Mutating a minibinder against a phage head closure protein

The starting design is a 91-residue minibinder, and its target is a phage head closure protein from Bittarella massiliensis, possibly a single domain of it. All structures and outcomes here are computed predictions, untested by experiment.

Target sequence: MKIFDLRTTSPPGEVPVEELADTPAAVLRYKERMVGLTRQELAMQENINISHVLRCPLCTGVTTAQVAVMADGSQHNIRKVQTVDGPGLHEMDLTLERVARPYELR

Starting design: GEVVIKASEVSDEDLKNYDVENDEDWKKIIEVVIEVLRKEGFNVDLTEGSYSVRFEDKDGNIISVAQPAGEILVYVVKDGELIERIIIELN

Predicted structure:
């Protein structure tokens, strides 16, 4: 999974456009979280359609302002970043929602 | 503790060009990480489990590896506590 910043471009006389940054901010391997949605995630689904909940190594530079691009090329907004505390773990959960209109890549 | 190492000190290859999502490249990254862990005094062997997102050394330490931009982060956790953070700078 590649994590990208969004950048805004504003050509002279044109409406600003959001697009993916040229290079990933992070590249993370992950596991799909197998357990059903938590109470908080169920509440989130009243407003968003959760596409994935992923568990990956902790990377503090990953935020809800960024976009995840999966290996199949699908793009997902990062809706939540939750640090996972536990024995032997230094990980985080990412709650994703599929982007309906993919951002441009440069 | 925290340890910072330049990738040029531990590998002849340009690790910044490796694709973490490519299994062959990931295996090469993990081989470098294992060498670094051994130099830092951890009792770790390269096994089938070493190529996962997290694995265990012989002393029960849990190792996990991430690649934020410009670096490889290695976490070593024992009994729920982070005991070592190794940063391999790619440039």
């Amino acid at each position: 999974m590649k994590i990208f910043d969004l950048r805004t471009t504003s050509p002279p006389g044109e409406v600003p456009v959001e697009e993916l940054a040229d290079t990933p901010a992070a590249v993370l391997r992950y596991k799909e979280r197998m357990v059903g949605l938590t109470r908080q995630e169920l509440a989130m689904q009243e407003n968003i359609n959760i596409s994935h909940v992923l568990r990956c190594p902790l990377c503090t530079g990953v935020t809800t302002a960024q976009v995840a691009v999966m290996a199949d090329g699908s793009q997902h907004n990062i809706r939540k970043v939750q640090t996972v505390d536990g024995p032997g773990l230094h990980e985080m959960d990412l709650t994703l929602e599929r982007v309906a209109r993919p951002y441009e890549l440069r | 503790g925290e340890v910072v190492i330049k990738a040029s000190e531990v590998s002849d290859e340009d690790l910044k060009n490796y694709d973490v999502e490519n299994d062959e490249d990931w295996k090469k990254i993990i081989e470098v990480v294992i060498e670094v862990l051994r130099k830092e005094g951890f009792n770790v062997d390269l096994t089938e489990g070493s190529y996962s997102v997290r694995f265990e050394d012989k002393d029960g330490n849990i190792i996990s590896v991430a690649q934020p931009a410009g670096e490889i982060l290695v976490y070593v956790v024992k009994d729920g506590e982070l005991i070592e953070r190794i940063i391999i700078e790619l440039n």

The binder's third strand and the loop after it pair with a target strand, through backbone hydrogen bonds from Q67 to target V27 and from A69 to target A25. Binder V20 and E21 lie in a loop against the target's V27, R29, M1 and K2. Target R29 also meets binder W26 and V53 and forms a salt bridge with binder D23. Farther along, the binder's sheet covers the target's P57, L58 and the loop from G88 to H90. Each mutant is made from the best binder so far, called the working design, and compared with it.

The first mutant combines E21->D, R54->S and I62->L. E21 lies against target M1 and K2 and hydrogen-bonds to the M1 backbone. In the sheet, R54 rests on target L89 near the like-charged K31, and I62 grazes target G88. With these mutations, predicted binding weakens. No reliable pose emerges, so the cause is unclear, though the shorter aspartate may fall short of M1.

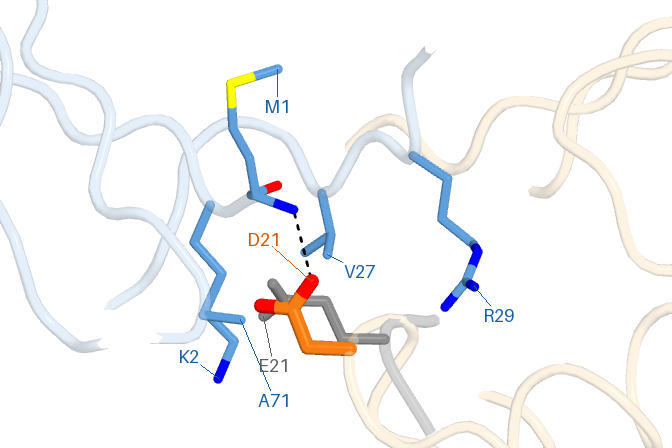
Binder mutation E21->D, with the old side chain in gray, the new one in orange, and target residues including M1, K2 and R29 in blue. These views use one predicted model apiece and draw its polar contacts as dashes; only those that persist from model to model count as bonds in the text.

V53->I enlarges a loop residue whose only partner is target R29. The mutation is a predicted gain for binding. Isoleucine keeps R29 and reaches the target's Y30, K31, R55 and P57, while binder R54 now meets target E91. The extra methylene probably fills space among these side chains, whose long stems are nonpolar even where their tips are charged. This mutant becomes the working design.

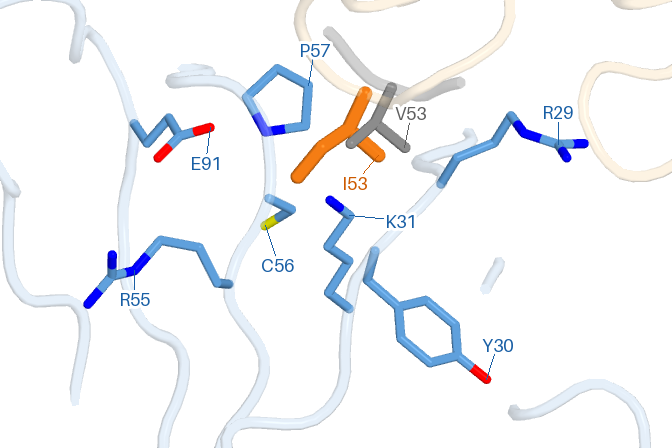
V53->I beside target R29, Y30, K31, R55 and P57.

Y75->F removes the hydroxyl from a fourth-strand tyrosine that rests on target L58 and H90 and hydrogen-bonds to the L58 backbone. After Y75->F, the predicted affinity is lower. The mutant cannot be placed with confidence. Phenylalanine cannot make that hydrogen bond, which may be needed to fix the ring in place.

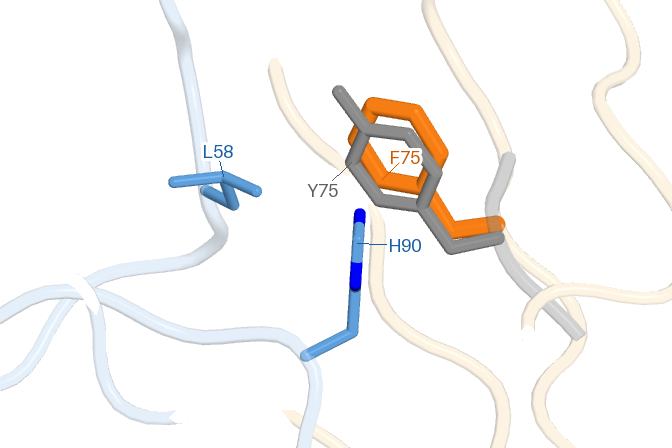
Y75->F beside target L58 and H90.

The next mutant carries V20->L, N22->K and I53->P. V20 lies on target V27 and R29, with a backbone hydrogen bond to R29. N22 only brushes R29, and I53 has the broad contacts just described. Their joint effect on predicted binding is strongly favorable. Leucine adds target L28, K22 stays marginal, and proline keeps only target R29 and P57. Binder D19 gains a salt bridge to target K2, E21 a backbone hydrogen bond to target R29, and Q67 a contact against target V27, although R54 and I62 lose some packing. A better-seated loop around position 20 is a plausible explanation, but this mutant alone cannot divide the credit. All three mutations enter the working design.

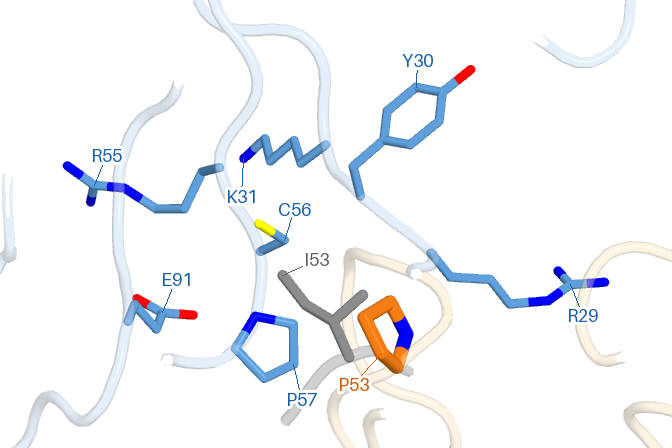
I53->P beside target R29, Y30, K31 and P57.

E21->L, K22->R and L73->F come together. E21 now has a salt bridge to target K2 as well as its bonds to M1 and R29, whereas K22 and L73 only skim target R29 and L58, respectively. Here is what the trio does in the prediction: it lowers affinity sharply. No dependable pose remains. Losing the carboxylate next to K2 is a likely contributor, though it is not isolated.

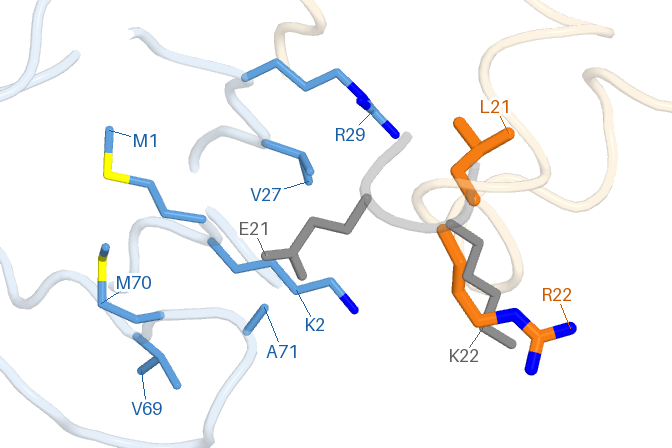
E21->L and K22->R near target M1, K2 and R29, with the mutant laid onto the earlier design's pose.

L73->Q puts a polar side chain in the fourth strand, where leucine lightly touches target L58. Applied to this binder, it is predicted to be detrimental to binding. Glutamine finds no lasting partner. Binder V77 gains target H90, but A66 leaves target P57, P68 leaves target C59, and Y75 loses its hydrogen bond. The leucine seems to support its neighbors despite touching little itself.

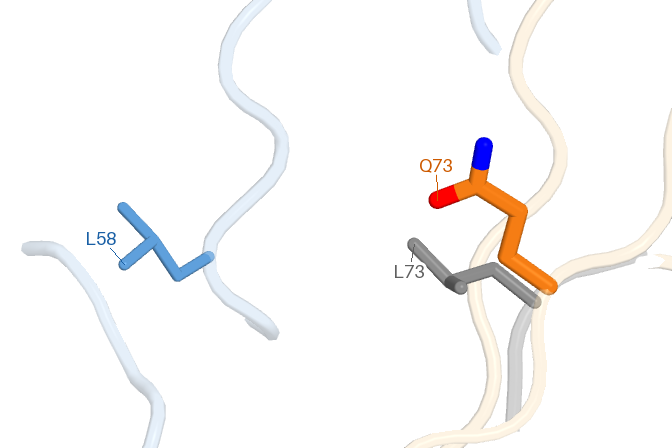
L73->Q beside target L58.

Another mutant joins D19->E, E21->L and V77->S. Both acids form salt bridges with target K2, and V77 rests on target G88. With these mutations, modelled binding weakens greatly. Leucine lies against the target's M1, K2 and V27, but neither salt bridge survives, even though position 19 is still acidic. Serine hardly reaches target L89 and H90, and binder L20 slips off target L28 and loses its packing against R29. Nonpolar contact is apparently a poor substitute for the charge pairing, although V77->S may share the blame.

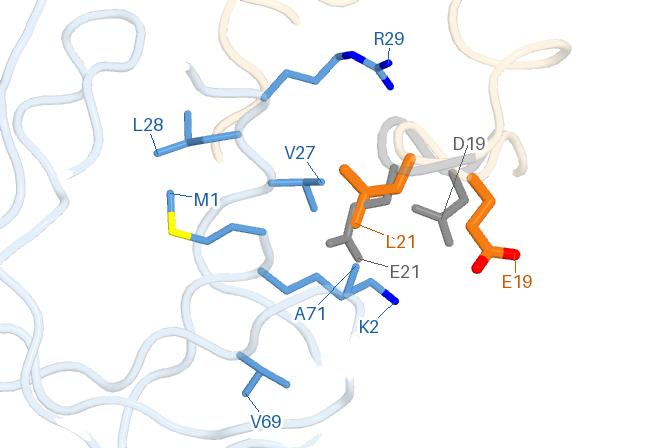
E21->L and D19->E near target M1, K2 and V27.

D19->F, E21->Q and P53->K replace the same two partners of target K2, along with the proline that sits on target R29 and P57. The combination is a large predicted loss for binding. The pose becomes uncertain. Removing both acids and adding a lysine near the target's R29 and K31 probably suits this positively charged surface badly.

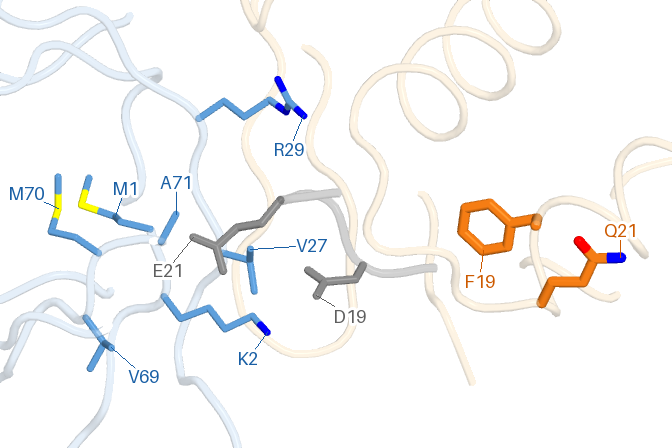
E21->Q and D19->F near target M1, K2 and R29, with the mutant laid onto the earlier design's pose.

Y75->F returns in the current working design, where the tyrosine touches target P57 as well as L58 and H90. After the mutation, the computed affinity is again lower. This time a pose is available: the ring keeps L58 and H90 but loses P57 and the hydrogen bond, and binder P68 leaves target C59. The repeated result suggests that the hydroxyl anchors this edge of the interface.

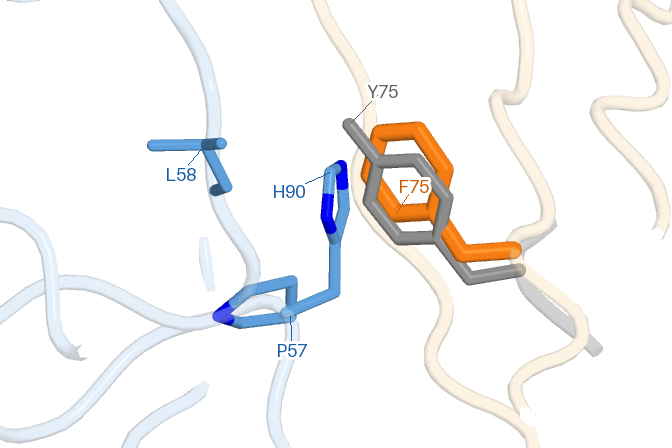
Y75->F beside target P57, L58 and H90.

Y51->F, P53->D and V77->L alter a loop tyrosine with no stable target partner, the proline on target R29 and P57, and the valine on target G88. Their effect on predicted binding is severely detrimental. F51 remains out of contact, L77 adds target H90, and D53 only grazes target R29 and K31. Binder R54 gains a hydrogen bond to target G88, but E21 loses its bond to target R29, and S64 and L82 lose packing. Aspartate forms no salt bridge despite its basic neighbors, hinting that position 53 needs nonpolar surface more than charge.

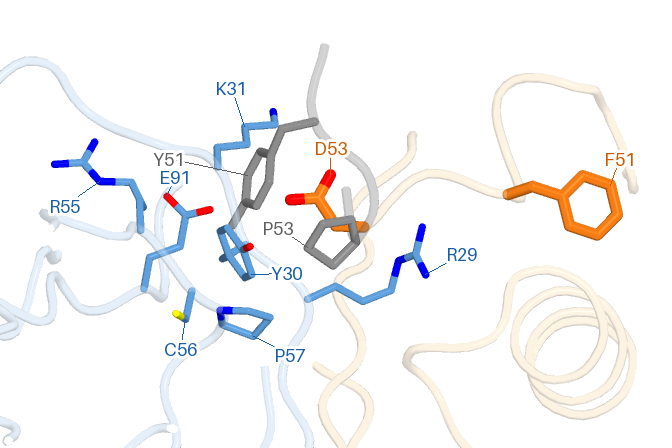
P53->D and Y51->F near target R29, K31 and P57.

The next set is D23->E, R54->Q and P68->G. D23, in the first helix, pairs with target R29, R54 now pairs with target E91, and P68 rests on target C59. The prediction shows what these mutations do: they lower affinity steeply. E23 keeps its salt bridge, but glutamine loses the one to E91, glycine leaves C59, and binder E21 loses its backbone bond to target R29. The lost charge pair and a more flexible third strand could each contribute.

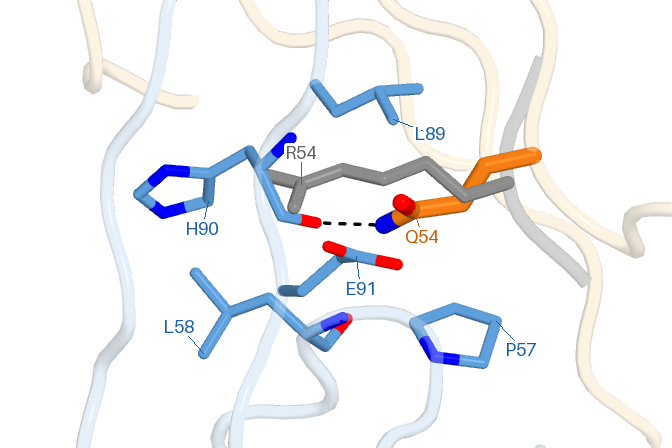
R54->Q near target L89, H90 and E91, with the old binder laid onto the new pose.

L20->V restores the starting residue where leucine spans target V27, L28 and R29. Applied alone, it is predicted to be highly detrimental to binding. Valine loses L28, and the supporting contacts that arrived with leucine vanish too: binder D19 with target K2, E21 with target R29, and Q67's packing against target V27. This isolates position 20 as important and suggests that leucine's reach seats the whole loop.

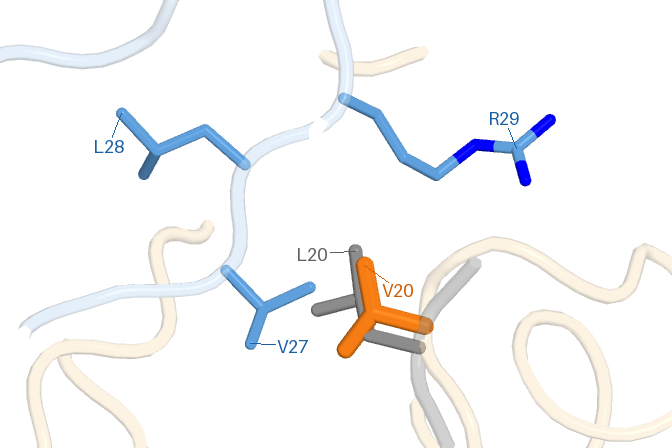
L20->V beside target V27, L28 and R29.

L20->Y tries a larger side chain against the same stretch of target. With L20->Y, predicted binding weakens greatly. Tyrosine keeps the backbone bond to target R29 but lies against V27 alone. Binder D19 loses its salt bridge and L82 leaves target H90, while I62 regains target G88. Since smaller and larger residues both fare poorly, the site appears to select for leucine's shape.

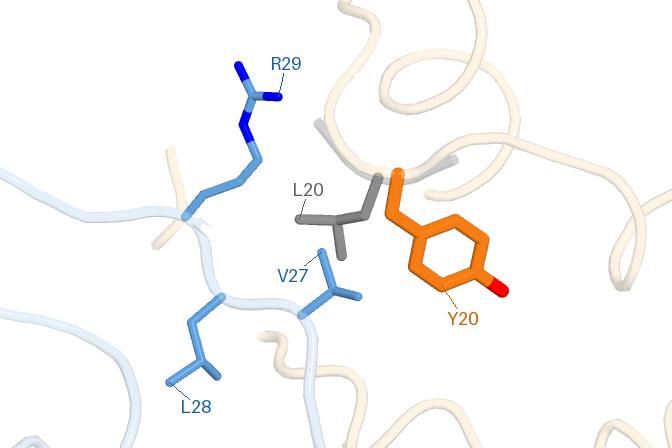
L20->Y beside target V27, L28 and R29.

Q67->E adds a charge to the strand residue that pairs with target V27 through its backbone and leans on it with its side chain. The mutation is a major predicted loss for binding. The backbone bond persists, but the side-chain contact goes, and binder L20 loses its packing along target V27 to R29. A carboxylate is probably costly to shield from water in this nonpolar spot.

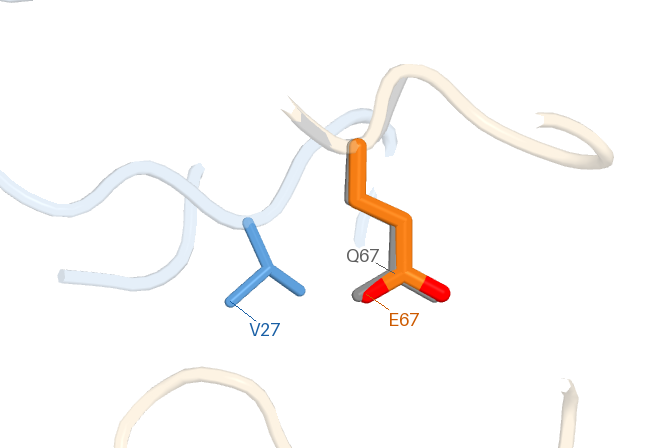
Q67->E beside target V27.

K22->Q and P68->D change a lysine at the fringe of target R29 and the proline on target C59. After this pair, the predicted affinity is much lower. No trustworthy pose is found. Aspartate may disturb the end of the pairing strand, but the two mutations cannot be separated.

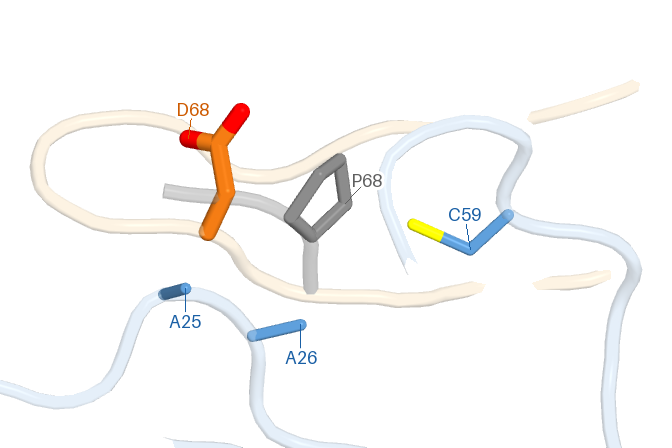
P68->D near target A25, A26 and C59.

Y51->N and R54->Y replace the tyrosine that lacks a steady partner and the arginine paired with target E91. Their effect on modelled binding is favorable. N51 makes a backbone hydrogen bond to target R29. Y54 lies against the target's K31, P57, L89 and E91 and hydrogen-bonds to E91, while binder I62 gains target L89. The ring plausibly adds buried surface while keeping a polar link to E91 and removing a positive charge near K31. Either mutation may supply the gain, and both join the working design.

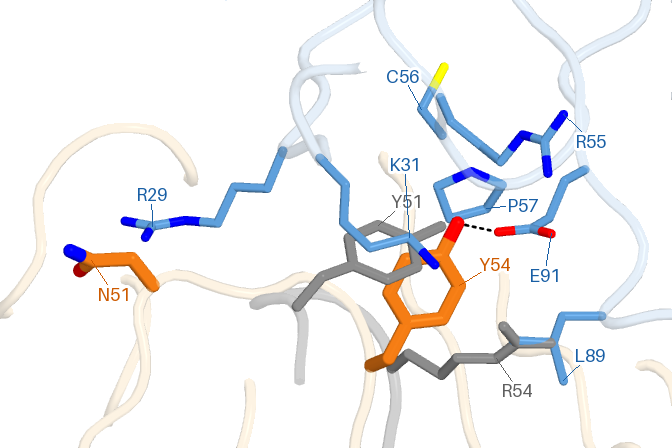
R54->Y and Y51->N near target R29, K31, P57, L89 and E91.

N51->K and Y75->E replace the new asparagine, bonded to target R29, and the tyrosine on target P57, L58 and H90. Here is their predicted result: they lower affinity. K51 preserves the backbone bond, and binder V77 picks up target G88, but E75 keeps only H90. Losing the ring and its bond to L58 is the likelier cause, in line with the phenylalanine mutants.

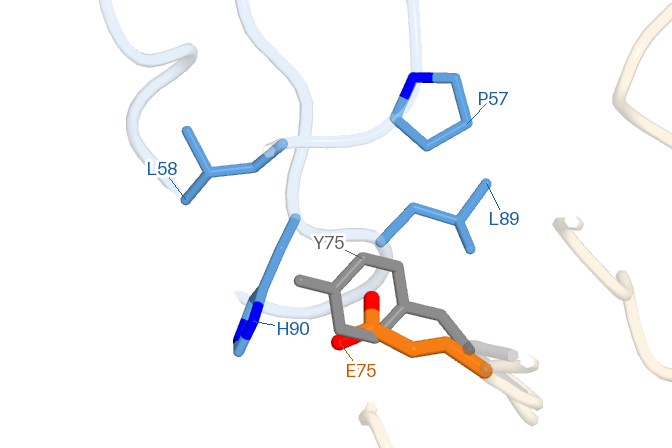
Y75->E beside target P57, L58 and H90.

D19->K and S50->N reverse the charge that pairs with target K2 and enlarge a serine just touching target R29. Applied together, they are predicted to be very detrimental to binding. The mutant has no well-defined pose. Repulsion between the new lysine and K2 is a reasonable guess, though S50->N is not tested alone.

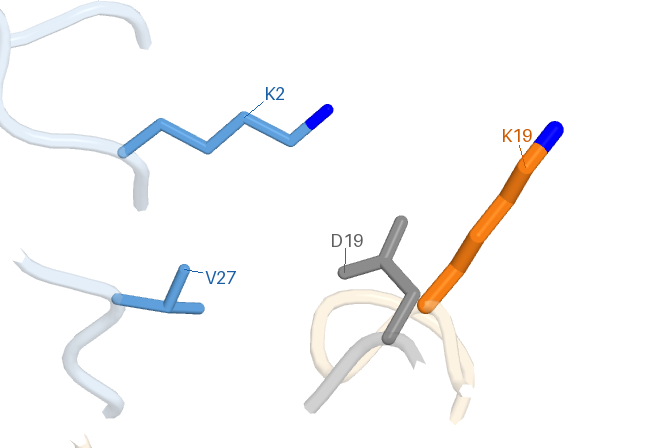
D19->K beside target K2 and V27.

L20->A and P53->F shrink the leucine on target V27, L28 and R29 and enlarge the proline, now on target R29, Y30 and P57. With these mutations, predicted binding weakens. Alanine keeps only V27 and the backbone bond to R29. Phenylalanine spreads onto the target's K31, R55, C56 and E91, but neighboring binder Y54 loses target P57, L89 and its hydrogen bond to E91. The two rings may compete for space, and the smaller residue at 20 probably costs as well.

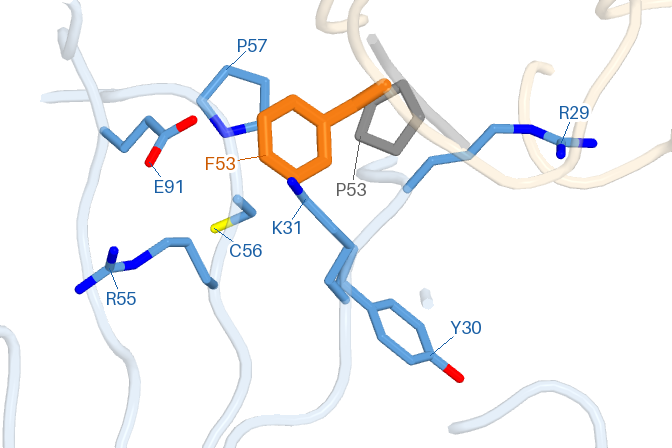
P53->F among target R29, Y30, K31, R55, P57 and E91.

The best design overall is therefore the one formed by adding Y51->N and R54->Y. It differs from the start by V20->L, N22->K, Y51->N, V53->P and R54->Y, is predicted to bind far better, and has a confidently modelled interface.

Final design: GEVVIKASEVSDEDLKNYDLEKDEDWKKIIEVVIEVLRKEGFNVDLTEGSNSPYFEDKDGNIISVAQPAGEILVYVVKDGELIERIIIELN

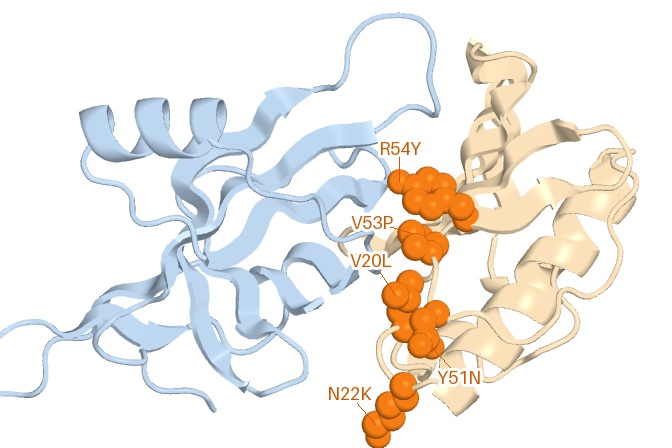
The final complex, with the target in pale blue, the binder in pale orange, and side chains that differ from the start as orange spheres.

Against this target, the predictions favor a leucine at binder position 20 along target V27 to R29, flanked by D19 and E21 to pair with target K2. Target R29 is held by backbone hydrogen bonds together with binder D23 and W26. The strand pairing at binder positions 67 and 69 does best with neutral glutamine at 67, and the adjacent P68 is worth keeping. Position 53 suits a compact nonpolar residue such as isoleucine or proline. The best design places tyrosines at 54 and 75, where they combine packing around target P57 with hydrogen bonds to target E91 and the L58 backbone, and it retains L73 as apparent support.

The predictions disfavor valine or tyrosine at 20, a negative charge at 67, glutamine at 73 and removal of the hydroxyl at 75. Less certainly, because the evidence comes from combined mutations, they also disfavor replacing the acids facing target K2, putting a charge at 53, and crowding Y54 with a second ring.